A binder for this site has to handle charge and grease side by side. The target, the bacterial enzyme 2-amino-4-hydroxy-6-hydroxymethyldihydropteridine pyrophosphokinase, presents a largely helical surface where carboxylates lie close to nonpolar side chains. Covering the nonpolar groups releases water, which is usually favorable, but covering a charge is costly unless it is given a partner.

The target sequence is: MNHEVSHTLCYLGLGGNLGHPMALFDEVIDYFRAHSCAKAVRESLRFESAPVDATGPNYVNSVLELMWQGNAEQLLHTCMAIESQLGRVRTTRNAPRPIDVDVLLFGQQTVNTSQLKVPHPRMHLRRFVLDPLLQLNPEIEIPGLGPAKNHLPGTLDQIVKAI

The starting binder, a nanobody, is: EVQLVESGGGLVQAGGSLRLSCAASGSNFEYSSLRWYRQAPGKQRELVASILPLGLAAYVDSVKGRFTISRDNAENTLYLQMNSLKPEDTAVYYCWDRDLSGNGNGYWGQGTQVTVSS

Folding the sequences together gives this model.
């Protein structure tokens, strides 16, 4: 049937609060735009939220939509490689990774391995995921959980604002 | 201030090769995201290739398999090896450096002309 080039619509979560997260997000996006297996790369608006411990910098989050030629494990390994490259930015401490690149959705597939859970198991509980995701695709379905928009009301106590 | 100086451009026949160099100063080169861009007459500047701090590289489809980006962190130098050159590769080639340990700004070189004759 369609055995040649196969692309899957995927969603990645970007997050960070160390150094210059805006520039690190730009690096992730530009890398995927230059990647031969990635097409149609779009980024949501970027959102800011207060840190969990109240003493750190605000978090910045966005969602990246792309068409991926490959399987979910290859996408995960690409995300991990980018995190490793950008995690080598010099810091004054053994701080947490300066950027996270998480696989949120891989088409309508379910993956449950020790290294990868898709859909991301907590995405429906996090306004900093739902706001940017729904900005890109208001009708997106989360496999096993129904429309993502139905989960937003339960997260409105989380303060998240567009930058 | 970040300073980027490209060299190695010139006139070459189709099918030939060139190696571009970009000497950098004023940035923490080992923590830089580095790129080559090009701009053909009458066209927008476009990305050619990128290389992240630990050597992860990406290439646009039109040059994949023909061009190789590399970095020498000891010499603060970025390279672009261009093989199997085509007339459509004719452009001014620009080095770009974003020091990820710095303020997050990207900086441009002045460019070097590559002309590929048929």
């Amino acid at each position: 049937m369609n055995h040649e080039v196969s692309h899957t619509l995927c969603y990645l979560g970007l997050g960070g609060n160390l150094g210059h997260p805006m520039a690190l997000f730009d690096e992730v996006i530009d890398y995927f735009r230059a990647h031969s297996c990635a097409k149609a790369v779009r980024e949501s608006l970027r959102f800011e939220s207060a840190p969990v411990d109240a003493t750190g910098p605000n978090y910045v989050n966005s969602v990246l939509e792309l068409m991926w030629q490959g399987n979910a494990e290859q996408l995960l390994h690409t995300c991990m490689a980018i995190e490793s490259q950008l995690g080598r930015v010099r810091t004054t401490r053994n701080a947490p990774r300066p950027i996270d690149v998480d696989v949120l959705l891989f088409g309508q597939q379910t993956v449950n391995t020790s290294q990868l859970k898709v859909p991301h198991p907590r995405m429906h509980l996090r306004r900093f995921v739902l706001d940017p995701l729904l900005q890109l695709n208001p009708e997106i379905e989360i496999p096993g959980l129904g429309p993502a928009k139905n989960h937003l009301p339960g997260t409105l106590d989380q303060i998240v604002k567009a930058i | 201030e970040v300073q980027l100086v490209e060299s190695g451009g010139g006139l070459v026949q189709a099918g030939g090769s060139l190696r571009l160099s970009c000497a950098a100063s004023g940035s923490n080169f080992e923590y830089s995201s580095l790129r080559w861009y090009r701009q053909a007459p009458g066209k927008q500047r476009e990305l050619v290739a990128s290389i992240l701090p630990l050597g992860l590289a990406a290439y646009v489809d039109s040059v994949k398999g023909r061009f190789t980006i590399s970095r020498d962190n000891a010499e603060n130098t970025l390279y672009l090896q261009m093989n199997s050159l085509k007339p459509e590769d004719t452009a001014v080639y620009y080095c770009w450096d974003r020091d990820l340990s710095g303020n997050g700004n990207g900086y441009w070189g002045q460019g070097t002309q590559v002309t590929v004759s048929s």

Numbering runs sequentially along each chain rather than following an antibody scheme. All structures and outcomes here come from computation, not from an assay.

At the start, the binder's CDR1 and CDR3 loops meet the target's acidic D26, E27 and D30, while CDR2 lies against the target's Y31, A34 and the helix bearing Q85. Both chains have a Y31, so watch which is meant. Each design is compared with the parent, meaning the best design up to that point.

The first change is L54G, in CDR2, and its predicted effect on affinity is beneficial. The leucine rests against the target's Q85 and R88. Glycine gives up that packing but keeps the backbone hydrogen bond to Q85, while CDR3 gains contacts with the target's T91, T92 and R97. The backbone may matter more here than the side chain, although the local contacts alone do not explain the gain. This design becomes the parent.

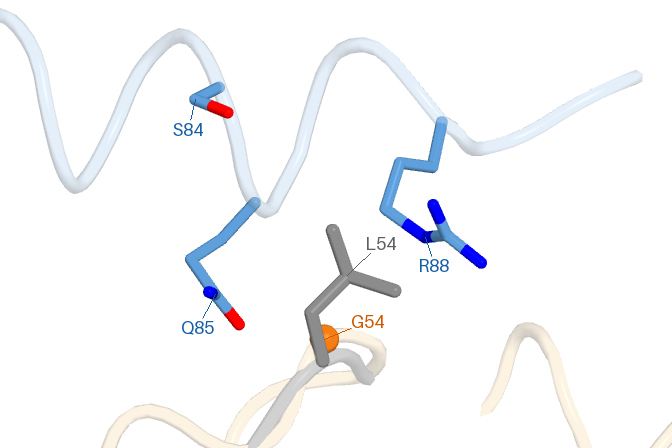
L54G beside the target's S84, Q85 and R88, with the old side chain in gray, the new one in orange and target residues in blue. These views use one predicted model apiece and draw its polar contacts as dashes; only those that persist from model to model count as bonds in the text.

After Y31W, in the binder's CDR1, the nanobody is predicted to hold the target more loosely than the parent does. Tyrosine lies against the target's V89 and R90, and the larger tryptophan touches R88 as well. Touching more residues need not mean fitting better, and the contacts give no clear reason for the loss. Tyrosine stays.

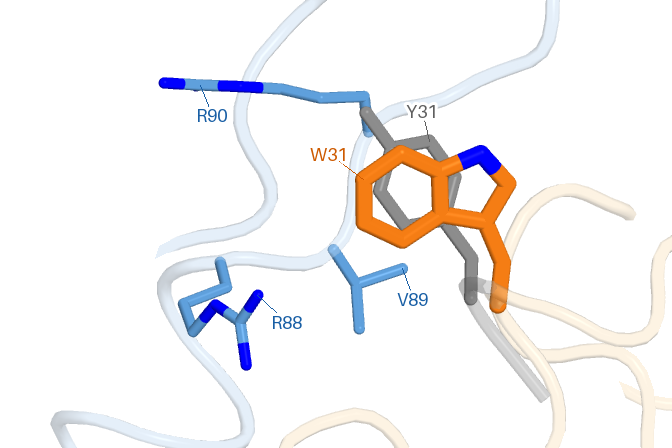
The binder's Y31W change with the target's R88, V89 and R90.

Pairing G54F in CDR2 with G102N in CDR3 leaves predicted affinity about level. Phenylalanine restores packing on the target's Q85 and R88, and both positions keep their backbone hydrogen bonds, to Q85 and R97 respectively. There is evidently room for a ring at 54, but even with added contacts elsewhere the pair brings no net benefit and is not kept.

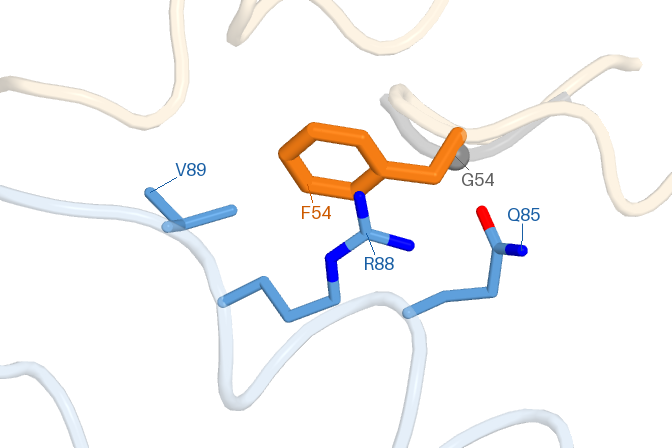
G54F near the target's Q85, R88 and V89.

The L100N variant, altered in CDR3, is predicted to be a far weaker binder than the parent. Leucine nestles against the target's L24, E27 and V89. Asparagine is similar in size but polar, and its amide would be poorly repaid for shedding water beside leucine and valine. That explanation is an inference, since the variant cannot be placed reliably on the target.

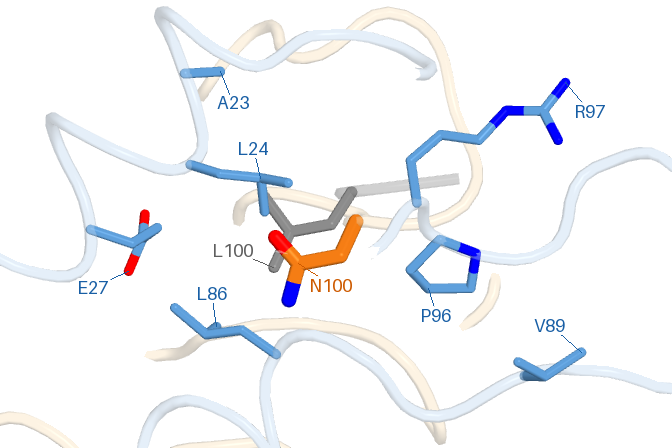
L100N among target residues including L24, E27, V89 and R97.

With the binder's Y31H and P53T together, the modelled complex seems much more loosely bound. Histidine only grazes the target's V89 and R90, where tyrosine packs. In CDR2, threonine trades proline's contact with V89 for a hydrogen bond to the backbone of Q85, and CDR3 loses its hold on T91, T92 and R97. Thinner cover over V89 may be the cost, but either change could be responsible.

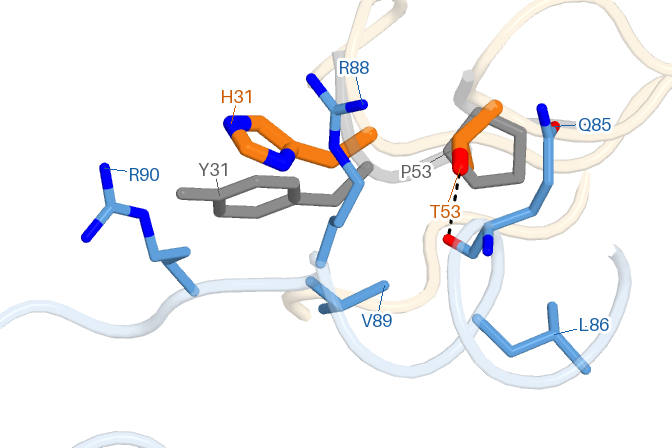
The binder's Y31H and P53T with the target's Q85, L86, R88, V89 and R90.

For A58V with Y59H, both in CDR2, the expected effect on affinity is favorable. Valine meets the same target residues as alanine, Y31 and A34, and may fill that nonpolar spot more fully. Position 59 hardly reaches A34 with either side chain. A few CDR1 and CDR3 contacts disappear, so the contacts do not settle the cause, and neither change can take sole credit. Both pass into the new parent.

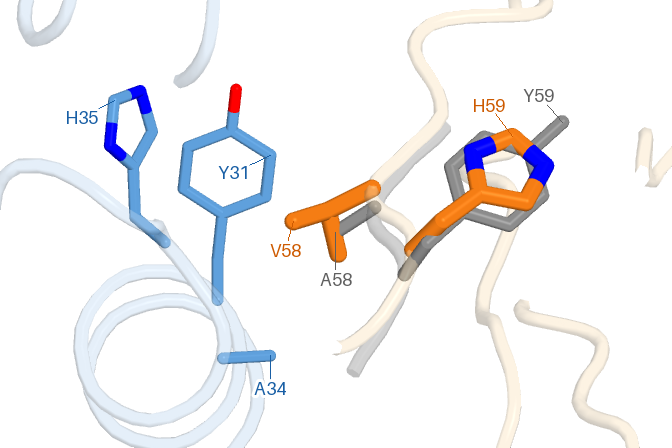
A58V and Y59H beside the target's Y31, A34 and H35.

After R98K, in CDR3, the binder is expected to grip the target far less tightly than the parent does. Arginine packs on the target's A23 and forms a salt bridge with E27. Lysine keeps the positive charge yet scarcely reaches either, and the binder's L100 slips off the target's L24. Charge alone seems insufficient: arginine's longer reach and flat, hydrogen-bonding guanidinium group probably matter.

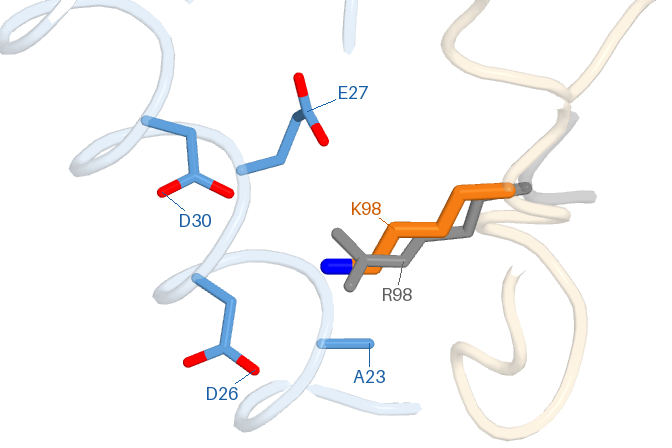
R98K facing the target's A23, D26, E27 and D30.

Combining the binder's Y31I with L56Y sends predicted affinity sharply down. Isoleucine makes no lasting contact where tyrosine meets the target's R88 and V89. In CDR2, leucine fits among the target's Y31, A81, I82 and Q85, whereas tyrosine keeps only Y31 and Q85 and loses the backbone hydrogen bond. The ring may suit that recess poorly, though both positions lose contact and the blame cannot be divided.

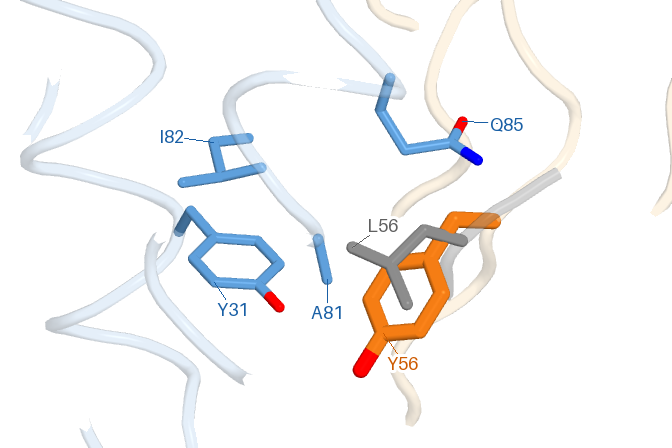
L56Y with the target's Y31, A81, I82 and Q85.

The design carrying G54T and R98Y is predicted to bind far more weakly than the parent. No dependable arrangement of the complex emerges, so the new contacts are unknown. Tyrosine cannot reproduce arginine's salt bridge to the target's E27, which makes it a reasonable suspect. Threonine might also disturb the backbone that binds the target's Q85.

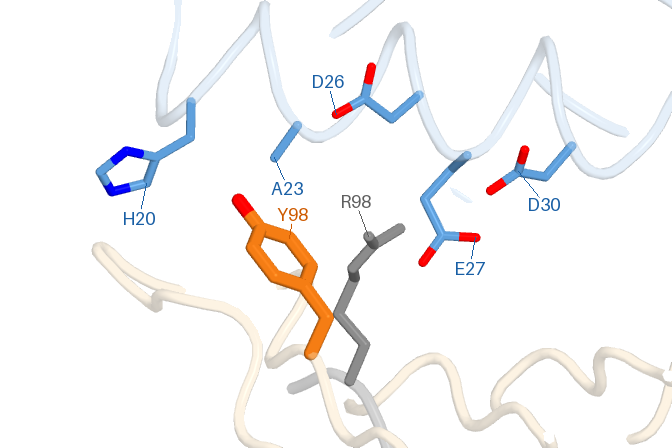
R98Y near the target's H20, A23, D26, E27 and D30.

With R98N and G102I, both in CDR3, the computed complex again seems much looser. Asparagine is too short and lacks the charge to stand in for arginine at the target's E27. G102 has no persistent contact to lose in this parent, though a branched side chain could restrict the loop. The variant's position on the target is uncertain, so both explanations are conjecture.

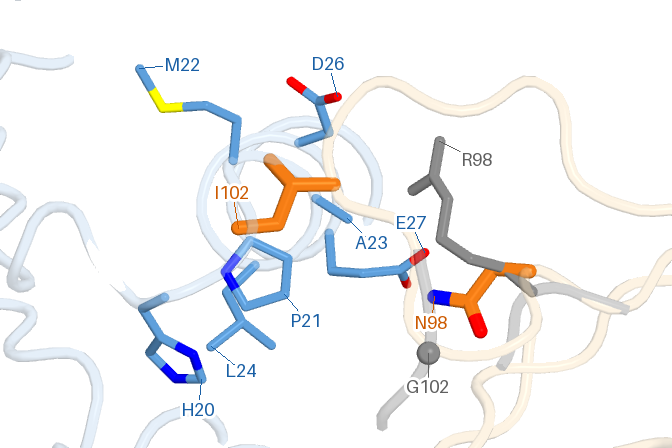
G102I and R98N laid onto the parent's pose, near target residues including H20, A23, L24 and E27.

The predicted effect of G55S with R98A is strongly detrimental. Alanine removes the group that pairs with the target's E27. Glycine 55 hydrogen-bonds to the target's Q85 through its backbone, and serine allows fewer backbone shapes. Here too there is no trustworthy model of the complex, and the loss of arginine prevents any separate judgment of serine.

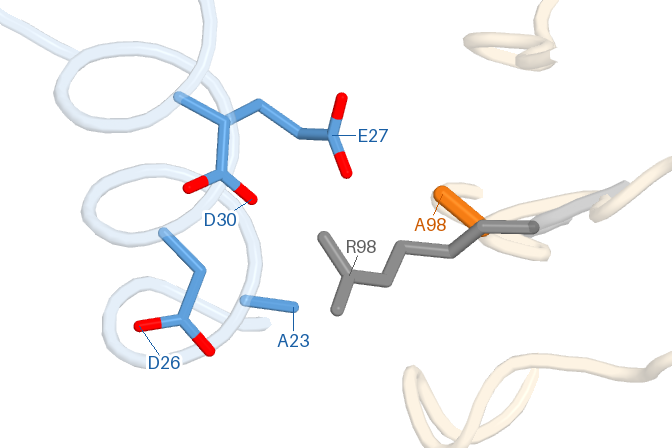
R98A opposite the target's A23, D26, E27 and D30.

After Y31F and L56D, the binder is predicted to hold on far more loosely than the parent. Phenylalanine keeps contact with the target's V89 but not R88. Aspartate preserves the backbone hydrogen bond and packing at Q85, yet abandons the target's Y31, A81 and I82. A carboxylate is a poor match for those largely nonpolar neighbors, although the missing tyrosine hydroxyl may contribute too.

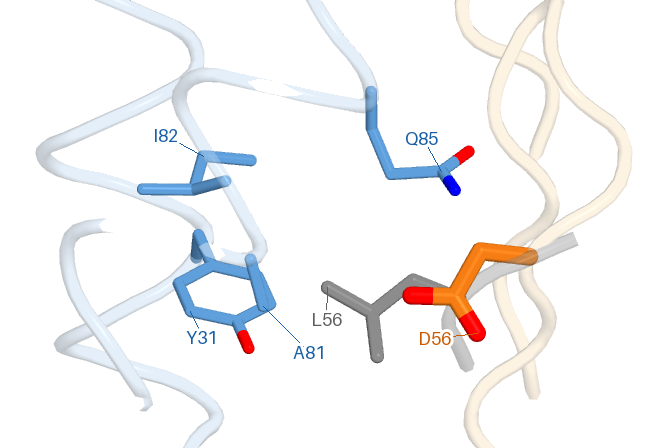
L56D beside the target's Y31, A81, I82 and Q85.

Introducing S50P in CDR2 and G104A in CDR3 moves predicted affinity up. Serine has no regular partner, whereas proline's ring settles against the target's Y31 and A34. Glycine just brushes the target's A23, while alanine packs on H20. The binder's L52, V58 and V60 also gain packing around the target's Y31, H35 and A34. Added nonpolar surface and stiffer loops could both help, with the credit belonging to the pair. This design becomes the parent.

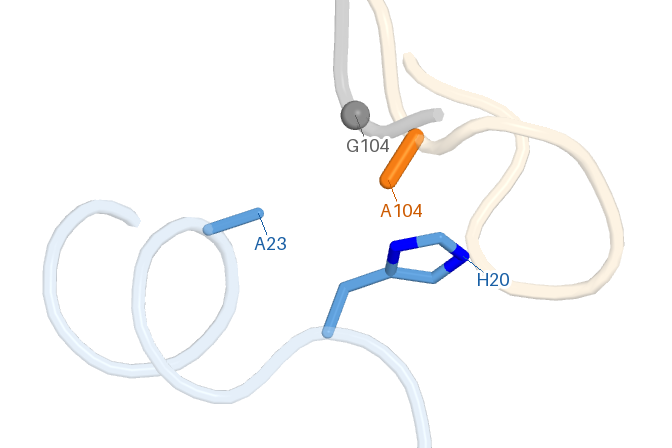
G104A with the target's H20 and A23.

The variant with the binder's Y31F and R98Y is expected to be a much weaker binder than this parent. Phenylalanine leaves the target's R88 and V89 and only skims R90. Tyrosine at 98 still packs on A23 and E27, but the salt bridge is gone. This suggests that occupying arginine's space is not enough, though the weakened CDR1 contact confounds the comparison.

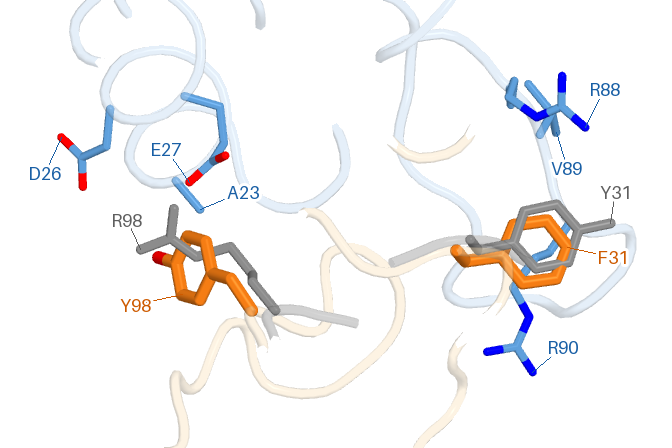
The binder's R98Y and Y31F with the target's A23, D26, E27, R88, V89 and R90.

With R35G, in CDR1, the modelled complex seems more loosely bound. Arginine forms salt bridges with the target's E27 and D30 and packs on D30, while glycine keeps no stable contact. Because this change comes alone, the loss can be assigned to position 35, most plausibly because those carboxylates lose a positive partner.

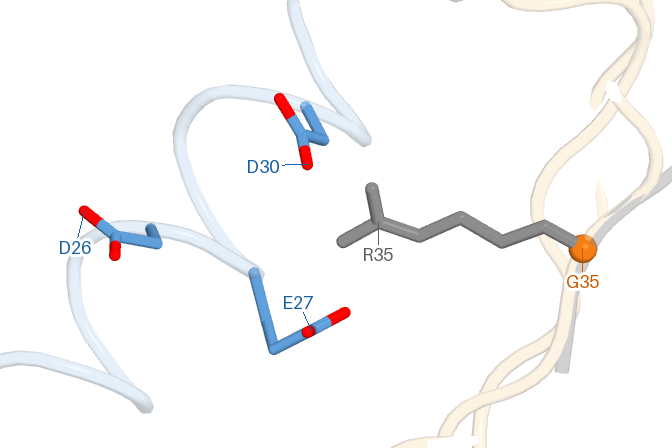
R35G facing the target's D26, E27 and D30.

For the binder's Y31G with G102R, the expected effect on affinity is a large loss. Removing the ring leaves only a glancing contact with the target's V89. Arginine at 102 loses glycine's backbone hydrogen bond to the target's H20, and although the binder's N103 now packs there, A104 no longer does. Either the missing ring or the rearranged CDR3 contacts could account for the result.

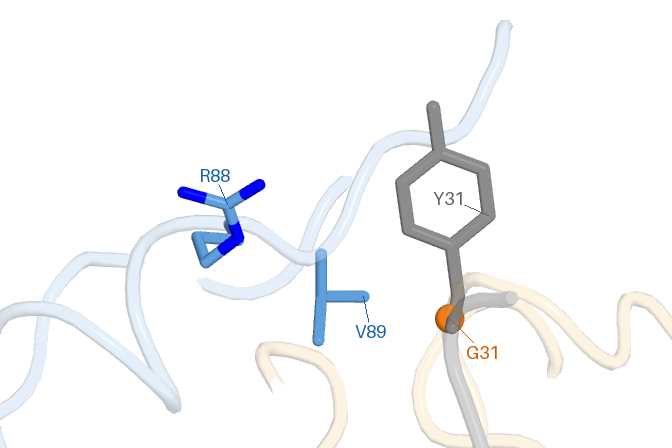
The binder's Y31G beside the target's R88 and V89.

After H59R and R98M, the predicted hold on the target is far looser than the parent's. H59 makes little contact with the target's A34 to begin with. Methionine offers a long, flexible chain at 98 but no charge for the target's E27. No reliable bound structure is found, so suspicion falls on 98 mainly because every other design replacing that arginine also fares badly.

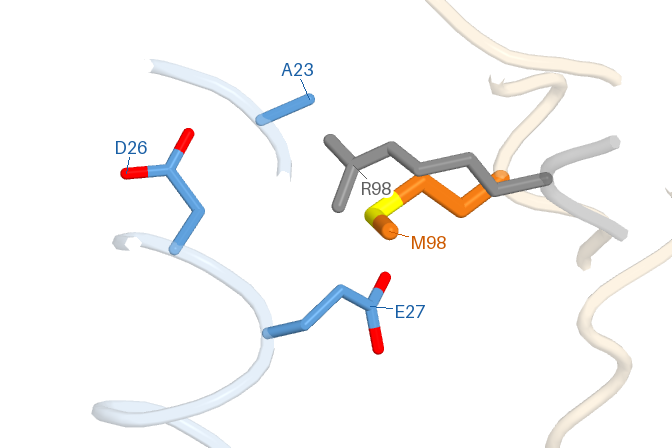
R98M laid onto the parent's pose, by the target's A23, D26 and E27.

Making R35K together with L100Y leaves predicted affinity essentially unchanged. Lysine retains the salt bridges to the target's E27 and D30, something it fails to do for E27 from position 98. Tyrosine keeps leucine's packing on the target's L24, reaches V89 and makes a backbone hydrogen bond to H20. Elsewhere, the binder's E30 pairs with the target's R88, while the binder's S33 loses its hydrogen bond to E27. The chemistry at both positions seems preserved, though gains and losses could be cancelling. The parent stays.

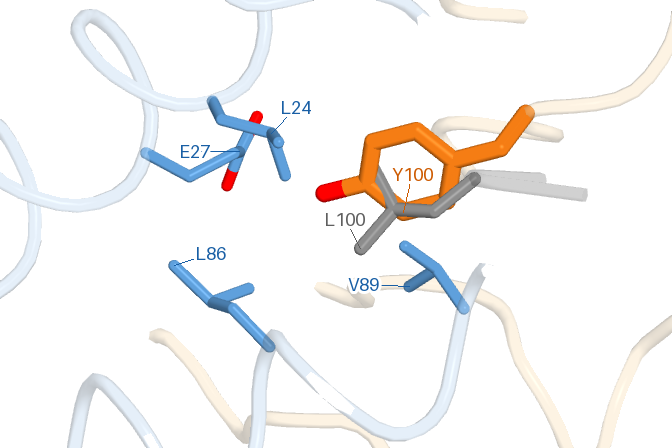
L100Y among the target's L24, E27, L86 and V89.

The best design overall carries S50P, L54G, A58V, Y59H and G104A. It is predicted to bind far better than the starting nanobody, and its interface is modelled with confidence.

Its sequence is: EVQLVESGGGLVQAGGSLRLSCAASGSNFEYSSLRWYRQAPGKQRELVAPILPGGLAVHVDSVKGRFTISRDNAENTLYLQMNSLKPEDTAVYYCWDRDLSGNANGYWGQGTQVTVSS

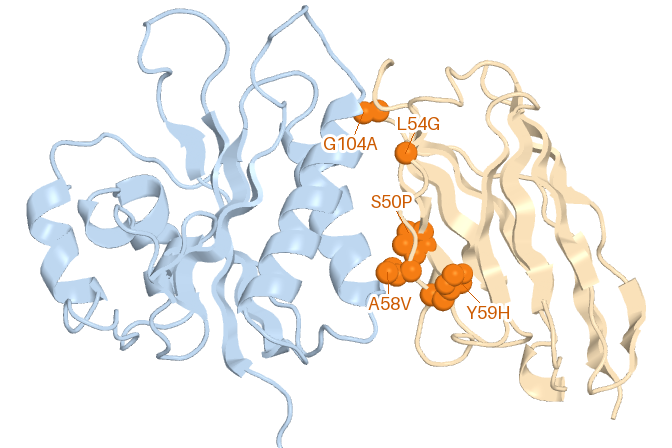
The whole final complex, with the target in pale blue, the binder in pale orange and side chains that differ from the start as orange spheres.

For this target, the predictions favor positive partners for the acidic helix, with nonpolar packing alongside. At the target's E27 they call specifically for arginine at binder position 98. Position 35 also wants a positive side chain for E27 and D30, and lysine appears acceptable there, at least alongside L100Y. Position 100 favors a large, mostly nonpolar side chain over the target's L24, and position 31 favors tyrosine against R88 and V89.

In CDR2, the favored arrangement keeps backbone hydrogen bonds from positions 54 to 56 to the target's Q85, with glycine sufficient at 54 and leucine at 56 reaching A81 and I82. Compact nonpolar residues, P50 and V58, cover the target's Y31 and A34, and A104 in CDR3 meets H20, though each arrives with a second change.

The predictions argue against replacing R98, even with lysine, stripping the side chain from 35, putting a small polar residue at 100 or enlarging 31 to tryptophan. Other replacements at 31, and aspartate or tyrosine at 56, also look unfavorable, on the weaker evidence of paired changes.